Tuning a nanobody against PTS sugar transporter subunit IIB

How can a binder grip a surface made largely of small, uncharged residues? This site on the PTS sugar transporter subunit IIB from Bacillota mixes serine and threonine hydroxyls, exposed backbone and nonpolar patches. A binder must cover the nonpolar parts without leaving the polar groups short of hydrogen bond partners.

The target sequence is: MKPTILVCCASSVATSTIVAGKVREILDDQGFDVEVIQSSFAEMNSKIEMRHPCLIMVTGAVSTPEDIPALVATPFLTGIGKEAIIEKMCEIVGQAVAGK

The starting nanobody is: QVQLQESGGGLVQPGGSLRLSCAASGSTSSLDFIGWYRQAPGKQREPVAISVVDMPSQYAEPVKGRFTISRDNAQNKVYLQMNSLKPEDTAVYYCWLLDEESAGTSWGQGTQVTVSS

All structures and binding changes here are computed, and none is measured in the lab. Numbering runs sequentially along each chain and follows no antibody scheme.

At the start, the binder's CDR1 and CDR2 loops and part of its framework lie against the target's stretch from T74 to I80. CDR2 also reaches target G60, while CDR3 touches target S12, A14, I18 and L77. Each design edits the best design so far.

1. Do F to Y at position 33 and Q to E at position 58 damage the interface? No, predicted binding benefits, and both edits carry forward. In CDR1, Y33 keeps the phenylalanine's packing on target T74 and L77, adds T78, and hydrogen bonds to the backbone of target T59. In CDR2, E58 retains the glutamine's bonds to target T74 and T78. The new tyrosine hydroxyl is the likelier source of the gain, though neither edit is tested alone.

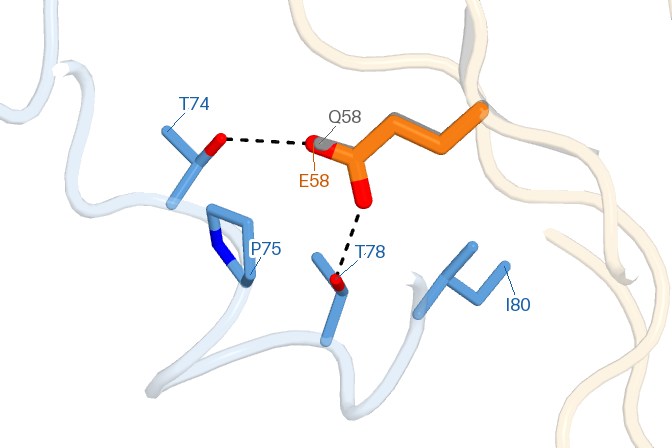
Q to E at position 58 near target T74, T78 and I80, with the old side chain gray, the new one orange and target residues blue. The close-ups each come from a single predicted structure, whose polar contacts are dashed; the description keeps to bonds found in a majority of the models.

2. Keep or cut V to I at position 52, M to L at position 55 and S to N at position 57? Keep all three, since predicted binding improves. In CDR2, V52 only grazes the target, whereas the longer I52 packs on target T74. L55 preserves the methionine's contact with target G60 and A61 but gives up V72, and position 57 makes no lasting contact either way. Closer nonpolar packing may explain the gain.

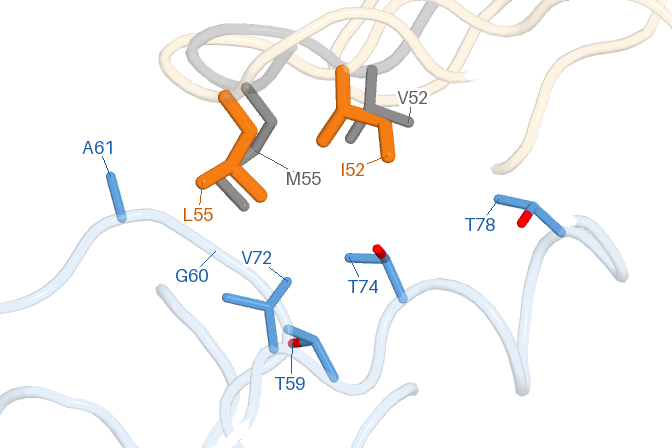
M to L at position 55 and V to I at position 52, near target G60, A61, V72 and T74.

3. How do L to F at position 55 and E to D at position 100 affect recognition? Predicted recognition suffers. F55 extends the leucine's packing to target V72 and T74. In CDR3, however, E100 had bonded to the target's A10 backbone, S11 and T15. The shorter D100 keeps T15 and bonds to target S12 through its backbone, but loses A10 and S11. Lost reach may outweigh the extra packing.

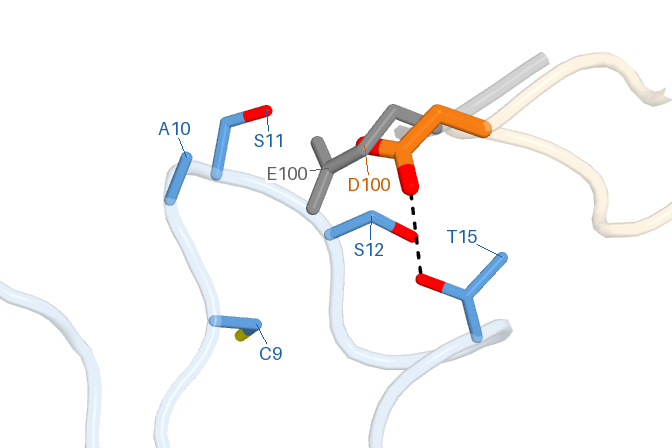
E to D at position 100, near target A10, S11, S12 and T15.

4. What happens to binding with D to T at position 54, Y to F at position 59 and E to D at position 100? It is predicted to decrease sharply. D100 again lets go of target A10 and S11. Binder positions 54 and 59 only brush the target before and after, and binder W96 gains packing on target T78. These contacts do not explain why the drop exceeds the previous one.

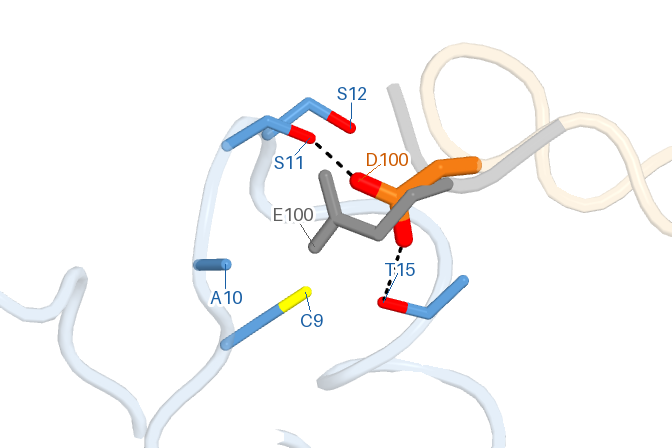
E to D at position 100, beside target C9 to S12 and T15.

5. Should L to I at position 31 and E to L at position 58 be a priority? No, predicted binding falls steeply. Binder position 31 has no stable contact with either side chain. L58 packs on target T78 and I80 but cannot replace the glutamate's hydrogen bonds to T74 and T78, and binder E100 loses its bond to target S11. The threonine hydroxyls probably need a polar partner.

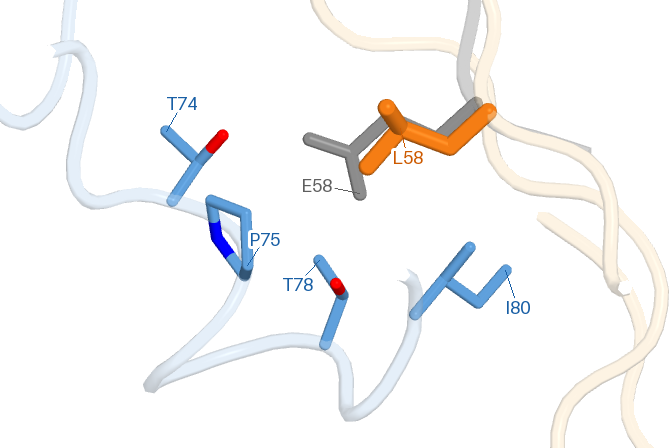
E to L at position 58, near target T74, T78 and I80.

6. Do L to Y at position 55 and S to G at position 102 harm the interface? Yes, predicted binding suffers badly, and the binder cannot be placed reliably. L55 had rested on target G60 and A61, while binder S102 skimmed target A14. Tyrosine may fit poorly against that loop, or glycine may loosen CDR3.

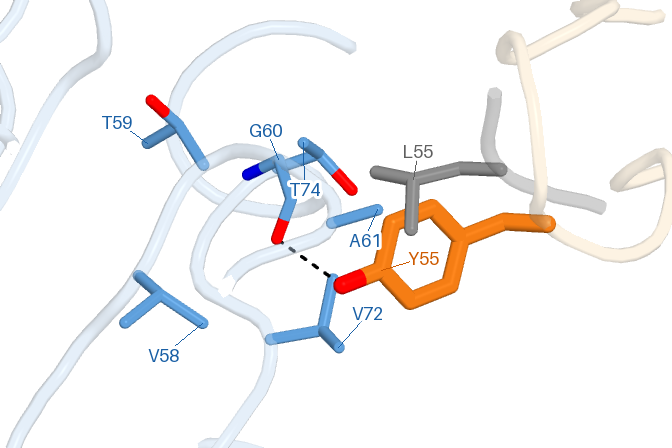
L to Y at position 55, near target G60, A61 and V72.

7. What is the call on Y to N at position 33, D to W at position 54 and E to M at position 100? Cut, since predicted binding is far worse, with no dependable arrangement of the complex. Asparagine lacks the ring that reached target T59 and L77, methionine lacks the carboxylate that engaged target S11 and T15, and tryptophan adds bulk beside target A61. Any of these could contribute.

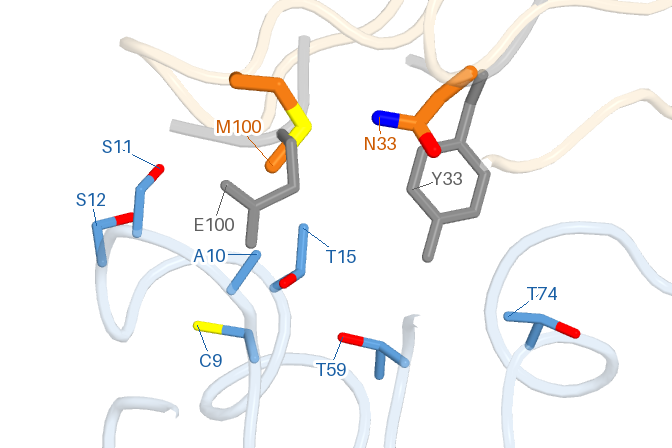
E to M at position 100 and Y to N at position 33, overlaid on the earlier pose near target A10, S11, T15 and T59.

8. What do Y to F at position 59, L to N at position 98 and E to T at position 100 do to recognition? Modelled recognition is much poorer, and the binder sits differently. In CDR3, N98 loses the leucine's nonpolar contact with target L77, and T100 leaves the target's A10 loop for G60, V72 and T74. F59 loses a faint contact with target I80. Removing CDR3's anchors plausibly lets the binder shift.

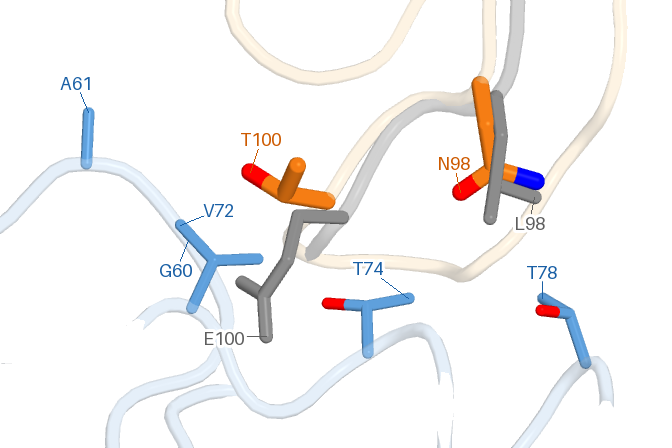
E to T at position 100 and L to N at position 98, with the old binder laid onto the new pose near target G60, V72 and T74.

9. What becomes of binding with Y to N at position 33 and S to T at position 102? Predicted binding drops heavily, leaving the binder's placement uncertain. Binder S102 had only slight contact with target A14, whereas Y33 joined the target's T59 backbone to T74 and L77. Asparagine can hydrogen bond but is probably too short to span that gap.

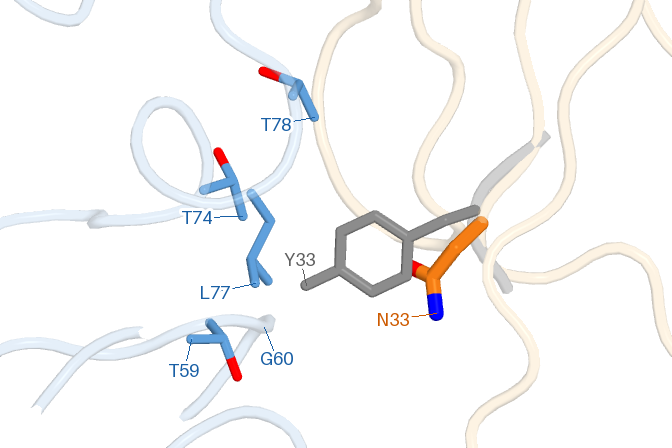
Y to N at position 33, overlaid on the earlier pose near target T59, T74 and L77.

10. Do D to E at position 54 and L to I at position 55 deserve priority? No, predicted binding falls. E54 grazes target A61 as the aspartate did. I55 keeps target G60 but trades A61 for V72, and binder L98 loses its packing on target L77. Isoleucine branches closer to the backbone than leucine, which may alter how the binder seats.

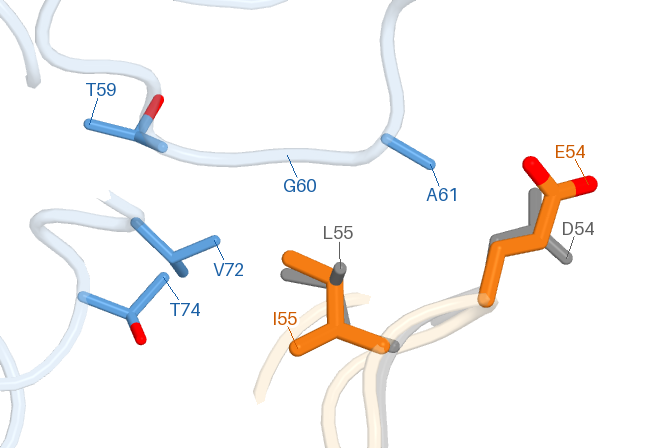
L to I at position 55 and D to E at position 54, near target G60, A61 and V72.

11. Is the interface damaged by L to S at position 55, Y to F at position 59 and E to Q at position 100? Yes, predicted binding suffers greatly, and no credible complex emerges. Serine offers little of the leucine's cover for target G60 and A61, and F59 drops a hydroxyl near target I80. Glutamine keeps the glutamate's length but not its charge, which may weaken bonds to the target's A10 loop.

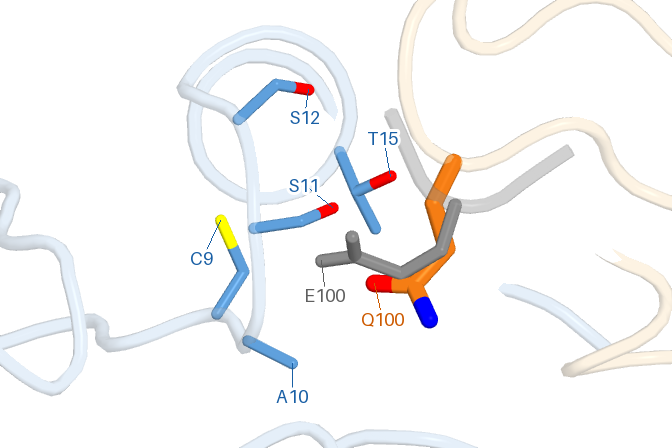
E to Q at position 100, near target A10, S11 and T15.

12. Keep or cut I to T at position 52 and E to F at position 100? Cut, because predicted binding worsens greatly and the binder's position is unresolved. Threonine offers less nonpolar surface than the isoleucine that packed on target T74. A phenyl ring cannot take over the glutamate's hydrogen bonds to target A10, S11 and T15. Both losses may matter.

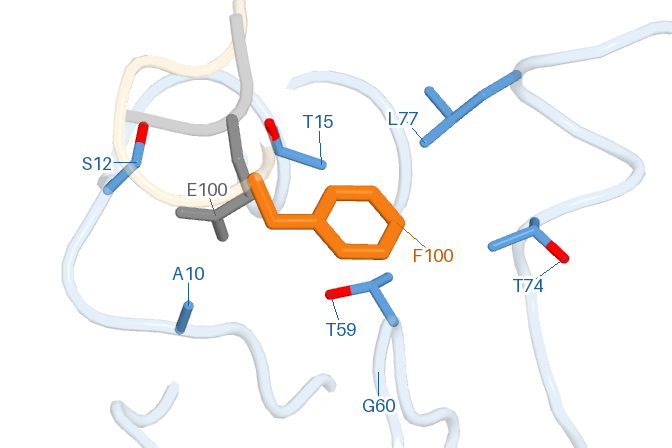
E to F at position 100, with target A10, S12, T15 and T59.

13. How is recognition affected by S to T at position 102 and A to G at position 103? Predicted recognition looks essentially the same, so the best design so far stands. T102 skims target A14 as the serine did, while G103 loses most of the alanine's packing on target A14, T15 and I18. Binder E100 loses bonds to target S11 and T15 but retains A10, suggesting that those bonds are not each essential. Tolerance of T102 here also points to N33 as the problem in design 9.

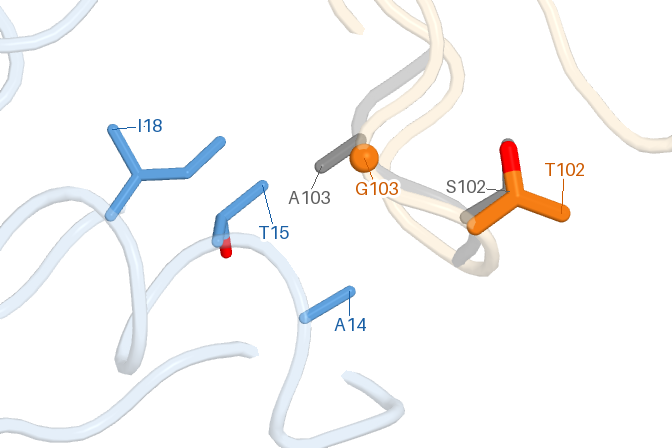
A to G at position 103 and S to T at position 102, near target A14, T15 and I18.

14. What happens with Y to N at position 33, Y to F at position 59 and L to R at position 98? Predicted binding decreases sharply, without a trustworthy placement. Binder Y33 and L98 had both packed on target L77, and a small amide and a charged arginine probably suit that nonpolar side chain poorly. Any effect of F59, near target I80, cannot be separated out.

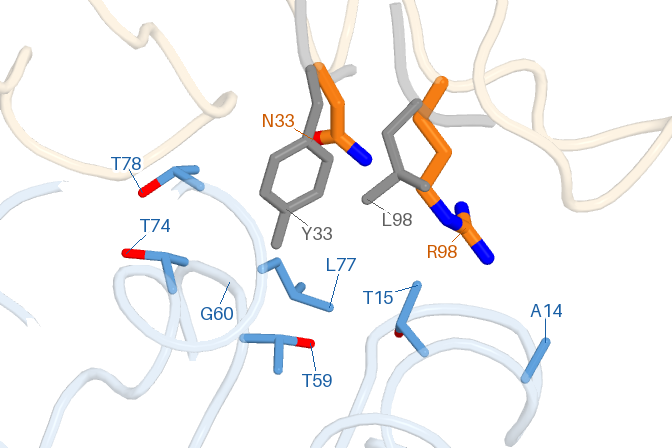
Y to N at position 33 and L to R at position 98, overlaid on the earlier pose near target T59, T74 and L77.

15. Should S to E at position 30 and D to Y at position 32 be prioritized? Yes, predicted binding rises, and both edits carry forward. Neither CDR1 position had a lasting contact, and E30 still has none, but Y32 now packs on target A10. Binder Y33 adds a further bond to target T59 while losing its packing on T74, and binder E100 loses its bond to target T15. The new ring contact and closer hold on T59 plausibly account for the gain.

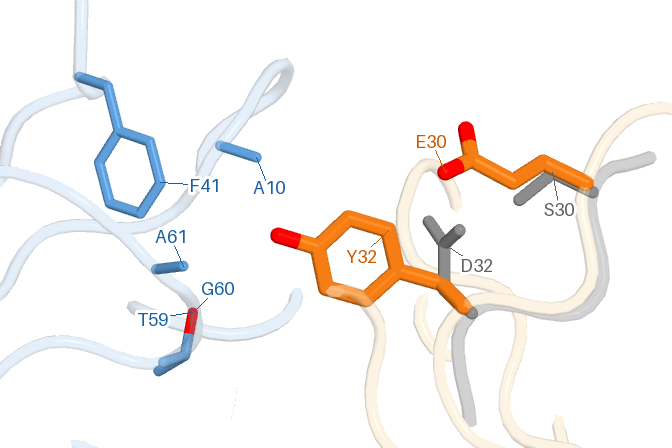
D to Y at position 32 and S to E at position 30, near target A10, F41 and T59.

16. Do Y to E at position 33, E to D at position 58 and Y to F at position 59 hurt the interface? Yes, predicted binding suffers severely, and the complex has no reliable geometry. E33 puts a charge where a ring met target L77, and D58 may be too short to reach target T74 and T78. F59, near target I80, again appears only alongside other edits, so its role stays unknown.

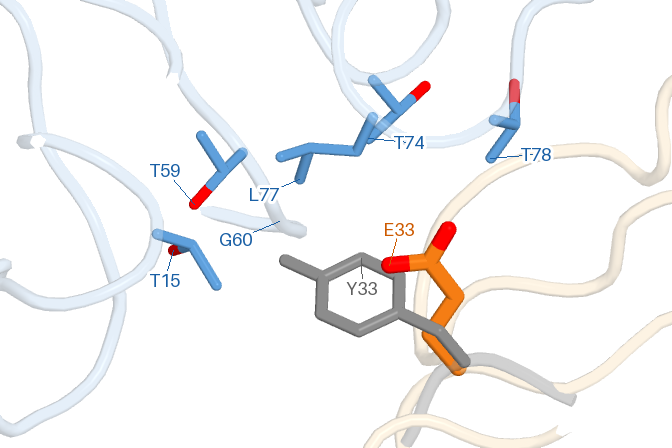
Y to E at position 33, overlaid on the earlier pose near target T59, T74 and L77.

17. What is the call on Y to R at position 32 and Y to F at position 33? Cut, as predicted binding worsens. F33 packs on target T74, L77 and T78 but lacks the hydroxyl that bonded to T59. R32 takes up a bond to the target's T59 backbone yet abandons A10, and binder E100 slips from target A10 toward S12 and T15. Restoring a bond to T59 from another position apparently does not compensate.

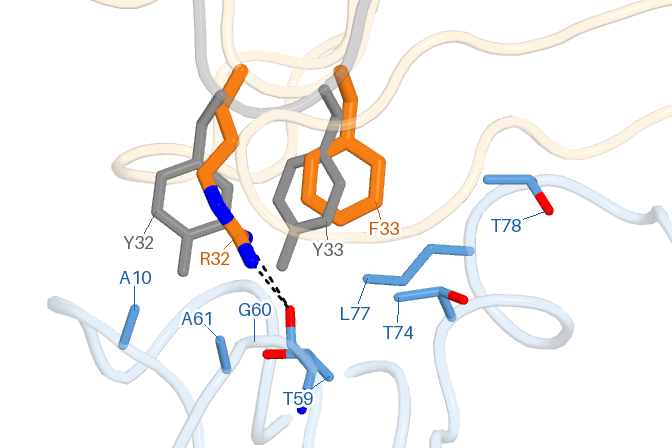
Y to F at position 33 and Y to R at position 32, near target A10, T59 and L77.

18. How does recognition respond to Y to E at position 32, Y to Q at position 33 and E to N at position 100? It is predicted to suffer greatly, with no convincing placement of the binder. The edits remove the rings that packed on target A10 and L77, and put a shorter, neutral side chain where glutamate bonded to target A10 and S11. The combined loss probably leaves too little grip.

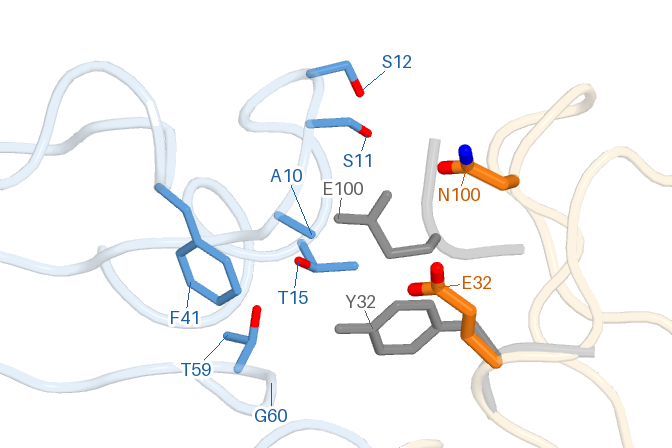
E to N at position 100 and Y to E at position 32, overlaid on the earlier pose near target A10, S11 and F41.

19. What happens to binding with E to R at position 58 and A to G at position 103? Predicted binding decreases steeply. R58 still packs on target I80 but loses the glutamate's bonds to T74 and T78. G103 loosens contact with target A14, and binder Y33 picks up target T15. Since G103 was tolerated in design 13, the likelier cause is arginine, whose side chain cannot accept hydrogen bonds from the threonines.

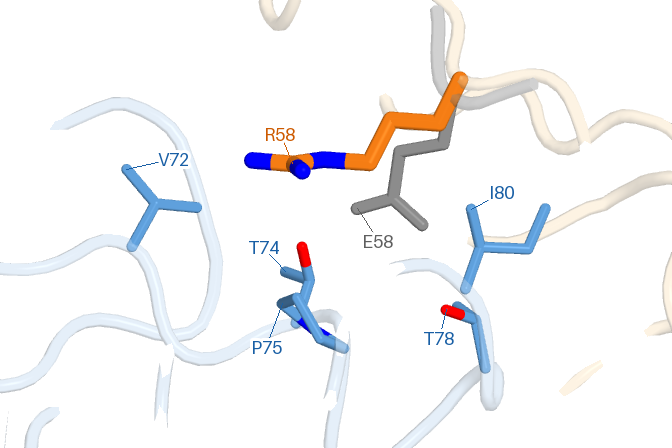
E to R at position 58, near target T74, T78 and I80.

The best design overall is design 15, which includes the edits of designs 1 and 2. It has a confidently modelled interface and is predicted to bind far better than the starting nanobody.

Its sequence is: QVQLQESGGGLVQPGGSLRLSCAASGSTSELYYIGWYRQAPGKQREPVAISIVDLPNEYAEPVKGRFTISRDNAQNKVYLQMNSLKPEDTAVYYCWLLDEESAGTSWGQGTQVTVSS

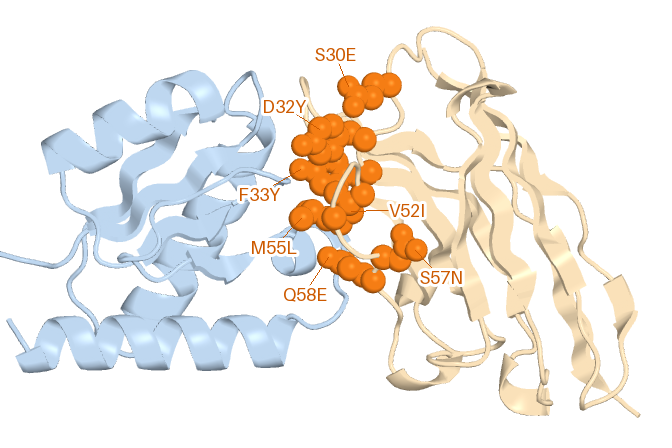
The final complex, with the target pale blue, the binder pale orange and side chains that differ from the start as orange spheres.

What, then, does this target want? Because the edits come in groups, the role of each position is an inference. The predictions favor tyrosine at binder position 33, with a ring for target L77 and a hydroxyl for T59. They favor a long hydrogen bond acceptor at position 58 for target T74 and T78, and glutamate at position 100 for target A10 and S11.

Around these polar anchors, the favored binder packs Y32 on target A10, I52 on T74, L55 on G60 and A61, and L98 on L77. The unedited binder residues Y37, P47, I50 and W96 hold the target's T78 to I80, while the binder's E101 backbone meets target S12. Binder positions 102 and 103 appear more forgiving.

The predictions disfavor removing the ring or hydroxyl at binder position 33, placing leucine or arginine at 58, and replacing the glutamate at 100. They also disfavor polar or charged residues at 98, and aromatic residues, isoleucine or serine at 55. On this surface, they favor side chains that reach the hydroxyls and backbone while keeping the nonpolar patches covered.